The target is a bacterial LamG-like jellyroll fold domain-containing protein.

Target sequence: MDETFGTTMHDSSGKGNDGTMNNVVTSGGGFVFDGSSSYVIVPNSPTLNPGTSNFSYTVQVQTNVMPASGKDYDLMRKGLSTTSGGEFKVEIEYSGGIGRALCVIKDGGGKSGSVTGTTNVVDGALHTITCTKKSDRVVLKIDSLDARKKYVTLGKISNTAPLLIGARTSTVRDSTNDWYAGTIRSAGLSVG

Starting minibinder sequence: MKKSKKLQRVTYFFPVKDEKGEERAYILEFEAPEDLVEDDSYEIEPEYKGGKIILSFVPKKKRR

Computed backbone of the complex, before any changes:
Amino acid sequence: MDETFGTTMHDSSGKGNDGTMNNVVTSGGGFVFDGSSSYVIVPNSPTLNPGTSNFSYTVQVQTNVMPASGKDYDLMRKGLSTTSGGEFKVEIEYSGGIGRALCVIKDGGGKSGSVTGTTNVVDGALHTITCTKKSDRVVLKIDSLDARKKYVTLGKISNTAPLLIGARTSTVRDSTNDWYAGTIRSAGLSVG
Amino acid sequence: MKKSKKLQRVTYFFPVKDEKGEERAYILEFEAPEDLVEDDSYEIEPEYKGGKIILSFVPKKKRR
């Protein structure tokens, strides 16, 4: 069988949240991202917007490739900082000599919470990174041990942007697109 | 559980080997009690078996 690009992620729920994998290979129980072209895109839908609810999103990642200094990896995001209605994202950034996880959640009114971890997640081991919006704070956890928080009361978060995994946008194709290099074993979004 | 728990809407993205042994990517949407998904306290272990995808929620601090 010839390889084909654009493998569909199957939504077995019947709710129409199929994703498209672009230059992503499934191998060894994970999704492999090449750091230059790989991403997953899930079109906007009501079920991907938390609204006024508390919510959390999690990625299980494994990489030994450091982002370049001054760059980061976009692991999962819905929206950009300029997107009307807010955004949420989880990234790995190069900071202080290590790869640090970063949660950012911004509401439609322009308030945001940002939390940066202290654990190096670019060490070749599997890490579970969870970003959570609670009623009064944004929380970052890494492997259940690196719980950090920012107290902020965020309002409604709802936008028309697609959910992206492994890249900042579906339209920019050069090195500024925060392409992830490594494996994502799984990803999840829990609203309620 | 005796008390009614608030259900949370979960969207979960994962690979699993299908019945032919090929890894396939799946998106599942389901509702789960908040104590299963809050604070990432459980590992989710997907399995393709008998034409179905089975998700097991295994406590992270529990061993057999």

The structures and binding effects described here are a computer model's estimates, and none has been measured.

## Positions 8, 11 and 23

Problem: What do Q8→K and T11→V in the binder's first strand, with E23→S in its second, do to binding?

Solution: They bring a large predicted loss. In the parent, Q8 and E23 hydrogen-bond to target S190 and the backbone of target S27–G29, respectively, while T11 pairs with the target L189 backbone. The variant cannot be placed reliably, so no single cause is identifiable. The starting design remains the parent.

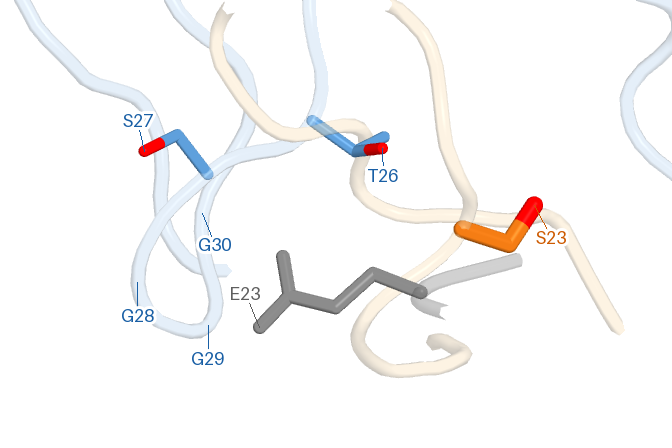
E23→S is overlaid on the parent's pose near target T26–G30, with the old side chain gray, the new one orange and target residues blue. Only one of the repeated predictions is pictured each time, with dashes for its possible hydrogen bonds; the text counts only contacts that most of the models share.

## Position 15

Problem: How does P15→A, in the binder's first strand, fare?

Solution: Predicted binding is much stronger. Proline lies against target G29, G30 and F31, and alanine against T26, G29 and F31. Removing the rigid ring may let the strand settle more comfortably, though the contacts alone do not explain so large a gain. This variant becomes the parent.

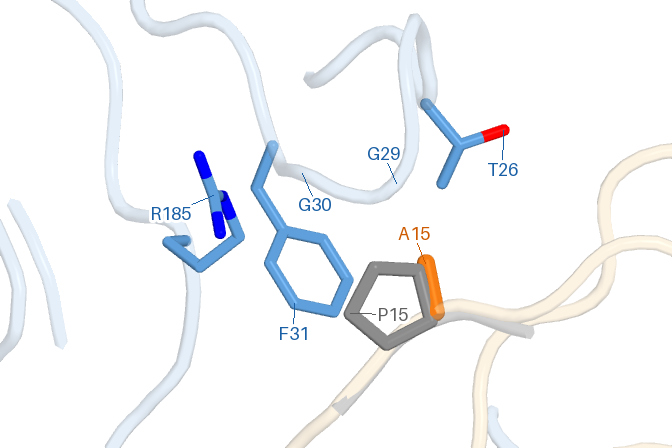
P15→A is shown with target T26, G29, G30, F31 and R185.

## Positions 13, 26 and 29

Problem: What follows from F13→Y, Y26→R and E29→A across the binder's first two strands?

Solution: The variant is predicted to bind far more weakly and is set aside. Its position on the target is uncertain. The parent's F13 sits among hydrophobic target residues M9, V42, L163, I165 and A187, where a hydroxyl could be costly. Alanine cannot make E29's side-chain hydrogen bonds to target N17 and T47, and Y26's fit against target H10 may also suffer.

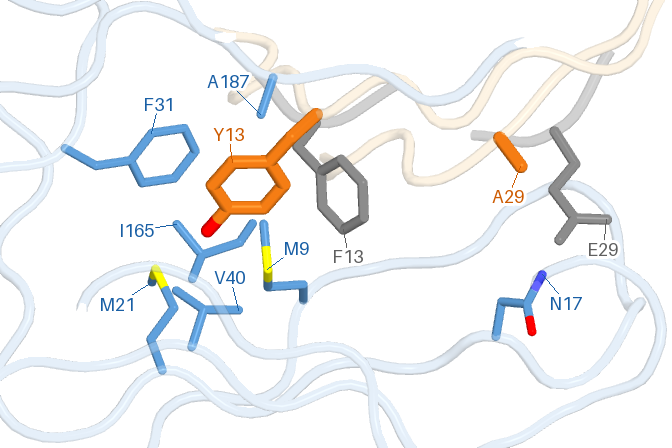
F13→Y and E29→A are overlaid on the parent's pose near target M9, N17, F31, I165 and A187.

## Positions 23, 28 and 43

Problem: How does the binder respond to the strand substitutions E23→K, L28→N and E43→L?

Solution: A large predicted loss leaves the parent in place. E23 hydrogen-bonds to the backbone of target G28 and G29, a job that suits a carboxylate better than lysine's positive amine. L28 rests on target S12, and E43 grazes target Q60. With no dependable model of the new complex, the charge reversal is only a suspect.

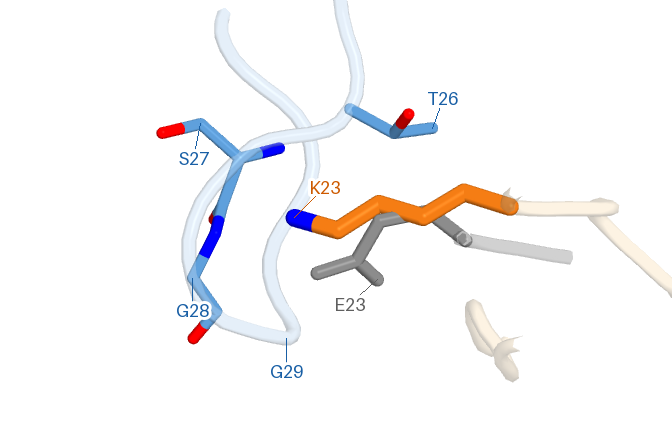
E23→K is shown beside target T26–G29.

## Positions 8 and 25

Problem: What happens with Q8→L in the binder's first strand and A25→G in its second?

Solution: The pair gives a predicted gain and is carried forward. Leucine trades glutamine's hydrogen bond to the target G192 backbone for packing on target V191 and G192. Glycine gives up alanine's close fit against target M9, M21 and F31, perhaps letting the strand adjust. Binder D40 also gains a salt bridge to target K141. Either substitution could be responsible.

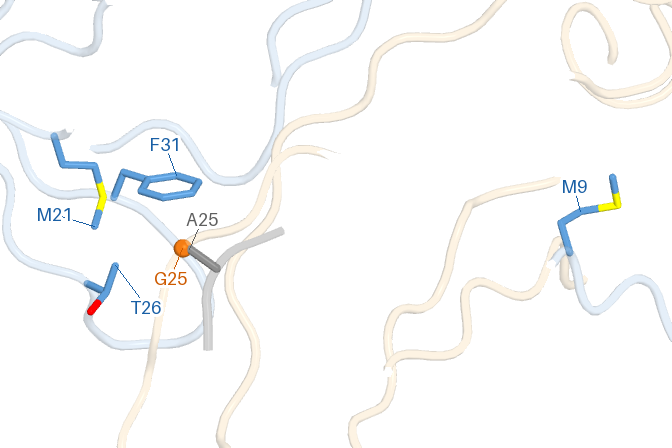
A25→G is shown with target M9, M21, T26 and F31.

## Positions 12, 23 and 30

Problem: Where do Y12→T, E23→N and F30→S, in the binder's first two strands, lead?

Solution: Predicted binding is much weaker, so the parent stays. Threonine loses Y12's packing on target S186 and A187. The shorter N23 still contacts target T26 but misses the hydrogen bonds to target G28 and G29. Neither residue at binder position 30 steadily touches the target, although F30 might support the fold. The binder also shifts position.

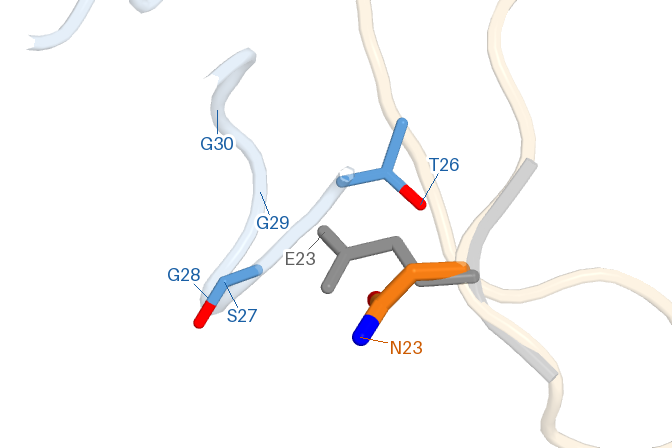
E23→N is shown beside target T26–G30.

## Position 13

Problem: What does F13→L do alone in the binder's first strand?

Solution: It causes a large predicted loss and is dropped. The parent's ring nestles against target V42, L163, I165 and A187, whereas the variant finds no reliable placement. Leucine is also hydrophobic, so this pocket probably needs phenylalanine's size and flat shape.

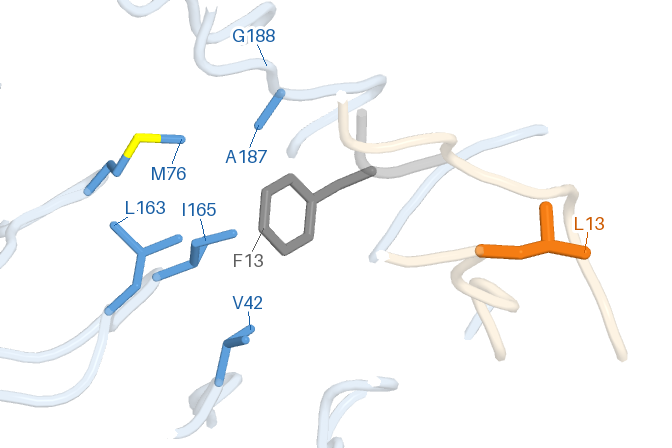
F13→L is overlaid on the parent's pose near target V42, L163, I165 and A187.

## Positions 13 and 28

Problem: How does F13→L fare alongside L28→S in the binder's second strand?

Solution: This variant is also predicted to bind far more weakly and is not kept. Its placement is again uncertain. L28 only brushes target D11, and replacing F13 in the hydrophobic pocket suffices for such a loss, so little is learned about serine.

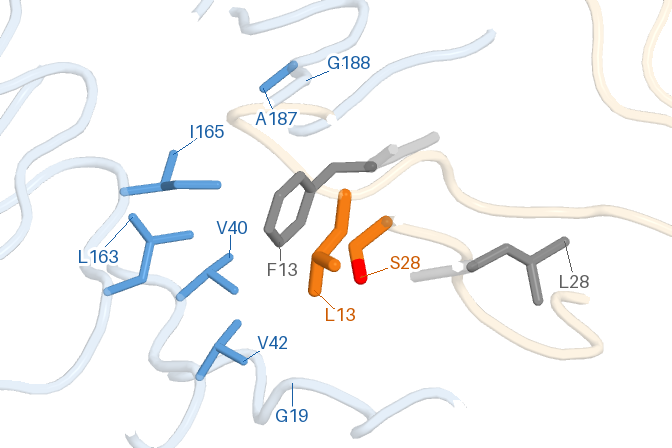
F13→L and L28→S are overlaid on the parent's pose near target G19, V42, L163 and I165.

## Positions 11, 28 and 42

Problem: What comes of T11→I, L28→S and Y42→R, one in each of three binder strands?

Solution: Predicted binding is stronger, and all three enter the parent. Isoleucine keeps threonine's β-branched shape, its backbone pairing with target L189 and its packing on target L48, while also reaching target T47. S28 lightly touches target D11–S13, and neighboring binder I27 gains backbone hydrogen bonds to target S12. Binder position 42 has no steady contact before or after. Better packing and strand pairing are plausible causes, but neither is isolated.

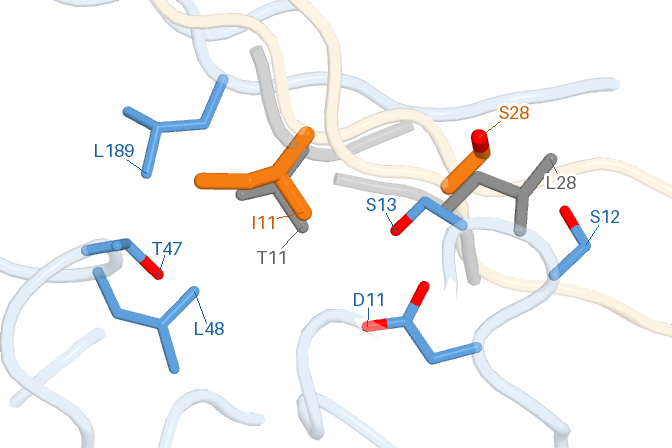
T11→I and L28→S are shown with target D11–S13, T47, L48 and L189.

## Positions 11, 14 and 63

Problem: What is the effect of I11→L and F14→L in the binder's first strand, with R63→H in its tail?

Solution: The predicted loss is large, and the parent is retained. L11 keeps the backbone pairing but loses the packing on target T47 and L48, suggesting that branching matters. H63 loses arginine's contact with target L126, while binder position 14 only skims target F31 either way. The binder moves, and its F13 leaves target M9.

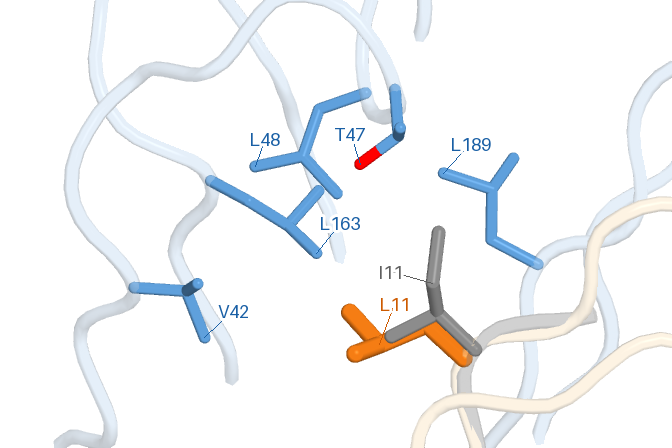
I11→L is shown with target V42, T47, L48, L163 and L189.

## Position 10

Problem: How does V10→L, in the binder's first strand, affect the complex?

Solution: Predicted binding is far weaker, so valine stays. Valine only grazes target L189 and S190, whereas leucine presses on S190. The binder shifts: L8 leaves target V191, R9 loses its hydrogen bond to target N49, and F13 leaves target M9. The extra bulk seems to buy one contact at the cost of the strand's overall fit.

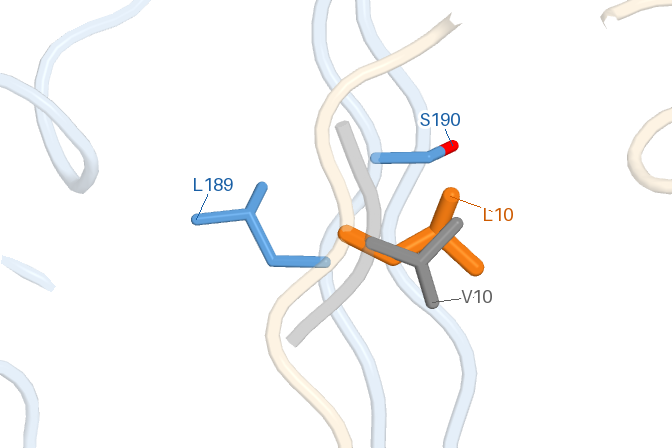
V10→L is shown beside target L189 and S190.

## Positions 3, 19 and 38

Problem: What do K3→R and E19→D in binder loops, with E38→D in its helix, change?

Solution: Predicted binding is essentially unchanged, and the parent stands. None of these positions makes steady target contact before or after, and each keeps its charge, which probably explains the tolerance.

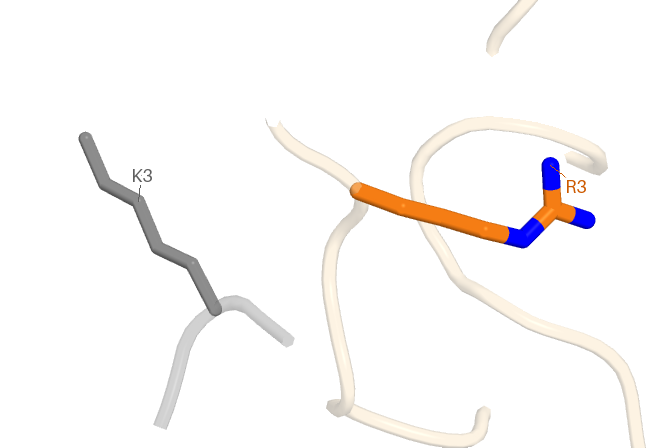
K3→R is shown with the parent overlaid on the new pose and no target residue close enough to draw.

## Positions 24 and 37

Problem: What results from R24→E in the binder's second strand and V37→P in its helix?

Solution: The variant is predicted to bind much more weakly and is discarded. Old and new residues alike make only glancing contact, position 24 with target T26 and position 37 with target S190, which leaves the loss unexplained locally. Proline or the charge reversal may disturb the binder's shape. Elsewhere, binder Y12 leaves target A187, and binder E29 loses its hydrogen bond to target T47.

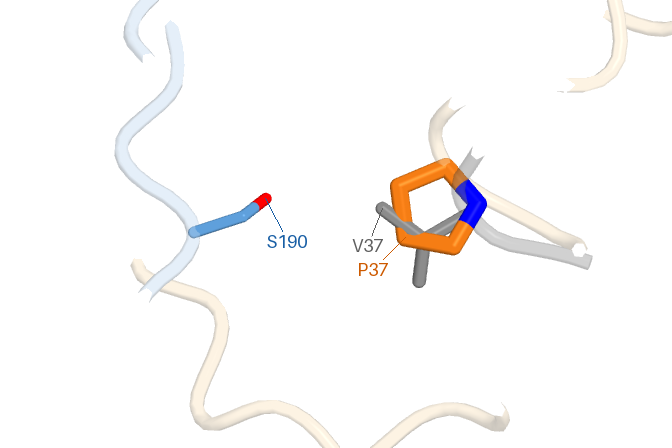
V37→P is shown beside target S190.

## Positions 9 and 26

Problem: How do R9→H and Y26→T, in the binder's first two strands, compare with the parent?

Solution: They give a predicted loss and are not adopted. Histidine retains the backbone pairing with target V191 but lacks arginine's hydrogen bonds to the backbone of target T47 and N49, probably for want of reach. Binder position 26 stays in light contact with target M9, H10 and S12. Binder Y12 and I27 also lose contacts, so histidine may not be the whole cause.

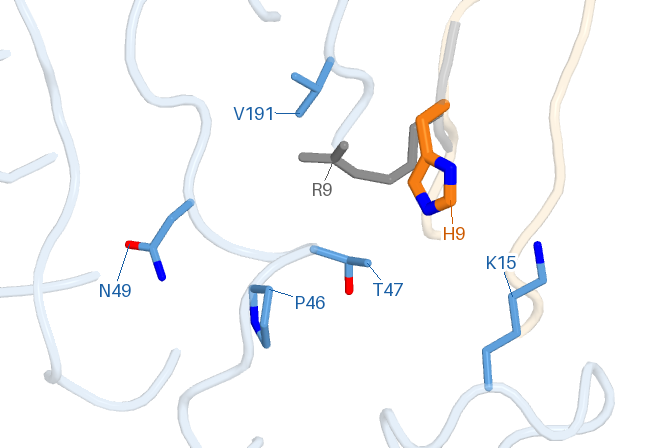
R9→H is shown with target K15, P46, T47, N49 and V191.

## Position 40

Problem: What does D40→Q do in a binder loop?

Solution: Predicted binding holds about level, and the parent is kept. Neutral glutamine still lies against target S144 but loses the salt bridge to target K141. That bridge seems to contribute little, or is offset by new packing of binder I11 and A15.

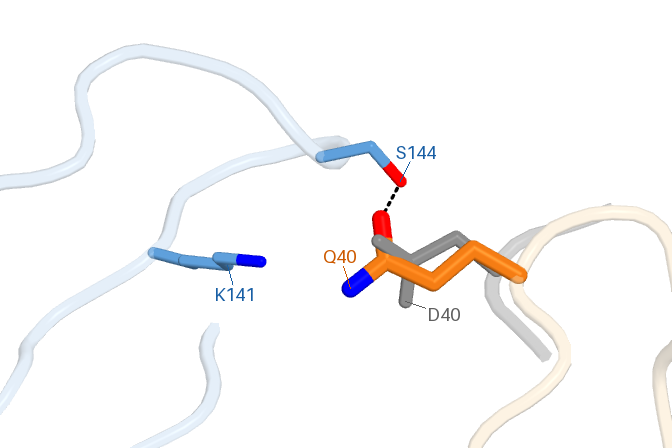
D40→Q is shown with target K141 and S144.

## Positions 8, 25 and 28

Problem: What happens when the binder's first two strands take L8→K, G25→A and S28→V?

Solution: A large predicted loss rules the variant out. K8 still lies on target V191 and G192, but brings a charge to that nonpolar spot. A25 presses on target M21 and F31, which glycine only brushes, and V28 loses serine's light contact with target D11–S13. The binder shifts, taking Y12 off target A187 and F13 off target M9. Added bulk may displace the second strand, though the three effects cannot be separated.

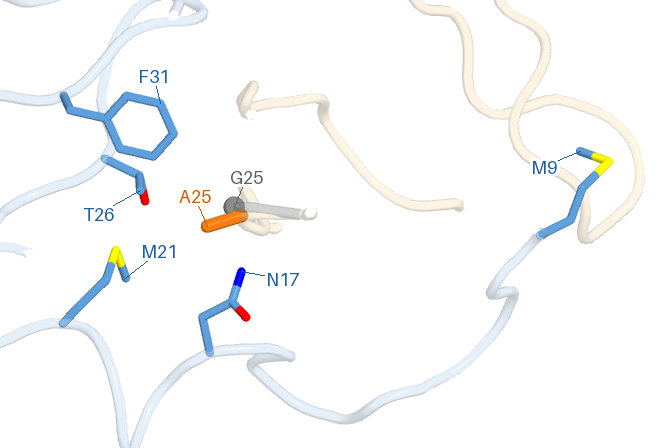
G25→A is shown with target M9, N17, M21, T26 and F31.

## Positions 15 and 40

Problem: How do A15→V in the binder's first strand and D40→N in a loop fare?

Solution: There is no appreciable predicted change, so the parent remains. Valine adds target T26 and G29 to alanine's contacts with G30 and F31. Asparagine, like glutamine, keeps target S144 and loses the bridge to target K141. Valine's tolerance suggests that proline's earlier drawback is its backbone constraint more than its size.

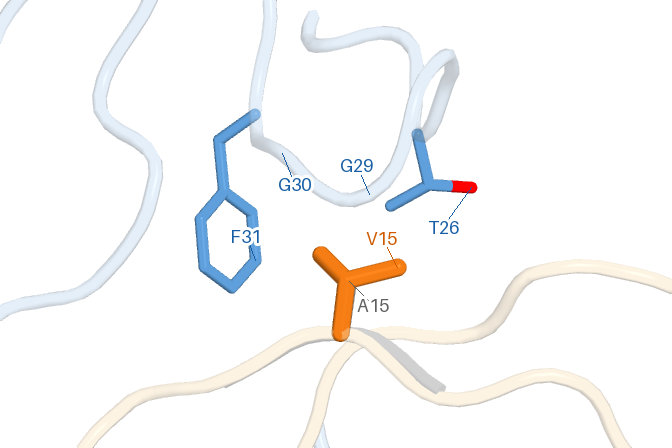
A15→V is shown with target T26, G29, G30 and F31.

## What the predictions favor

The best design carries Q8→L, T11→I, P15→A, A25→G, L28→S and Y42→R. It is predicted to bind far more tightly than the start, with a confidently modelled interface.

Final sequence: MKKSKKLLRVIYFFAVKDEKGEERGYISEFEAPEDLVEDDSREIEPEYKGGKIILSFVPKKKRR

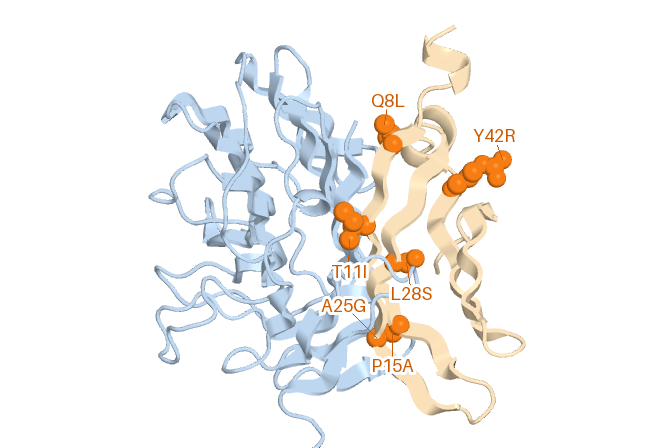
The final complex shows the target in pale blue, the binder in pale orange and the side chains that differ from the start as orange spheres.

The predictions favor two binder strands paired with the target's backbone, one along target A187–V191 and the other at target H10 and S12. On the first, single substitutions support phenylalanine at 13 for the hydrophobic pocket, a compact valine at 10, and a small nonpolar residue in place of proline at 15.

Evidence from combined substitutions is less certain. It favors leucine at binder position 8, β-branched isoleucine at 11, tyrosine at 12, and little bulk at 25 and 28. Long polar side chains suit the flanks: binder R9 reaches the backbone of target T47 and N49, E23 that of target S27–G29, and E29 reaches target N17 and T47. Binder I27, never varied, packs on target M9 and V42.

The predictions argue against leucine at binder positions 10 and 13 and, more tentatively, against lysine at 8, leucine at 11, replacing R9, E23 or E29, and combining glutamate at 24 with proline at 37. Conservative changes at 3, 19, 38 and 40 appear to matter little.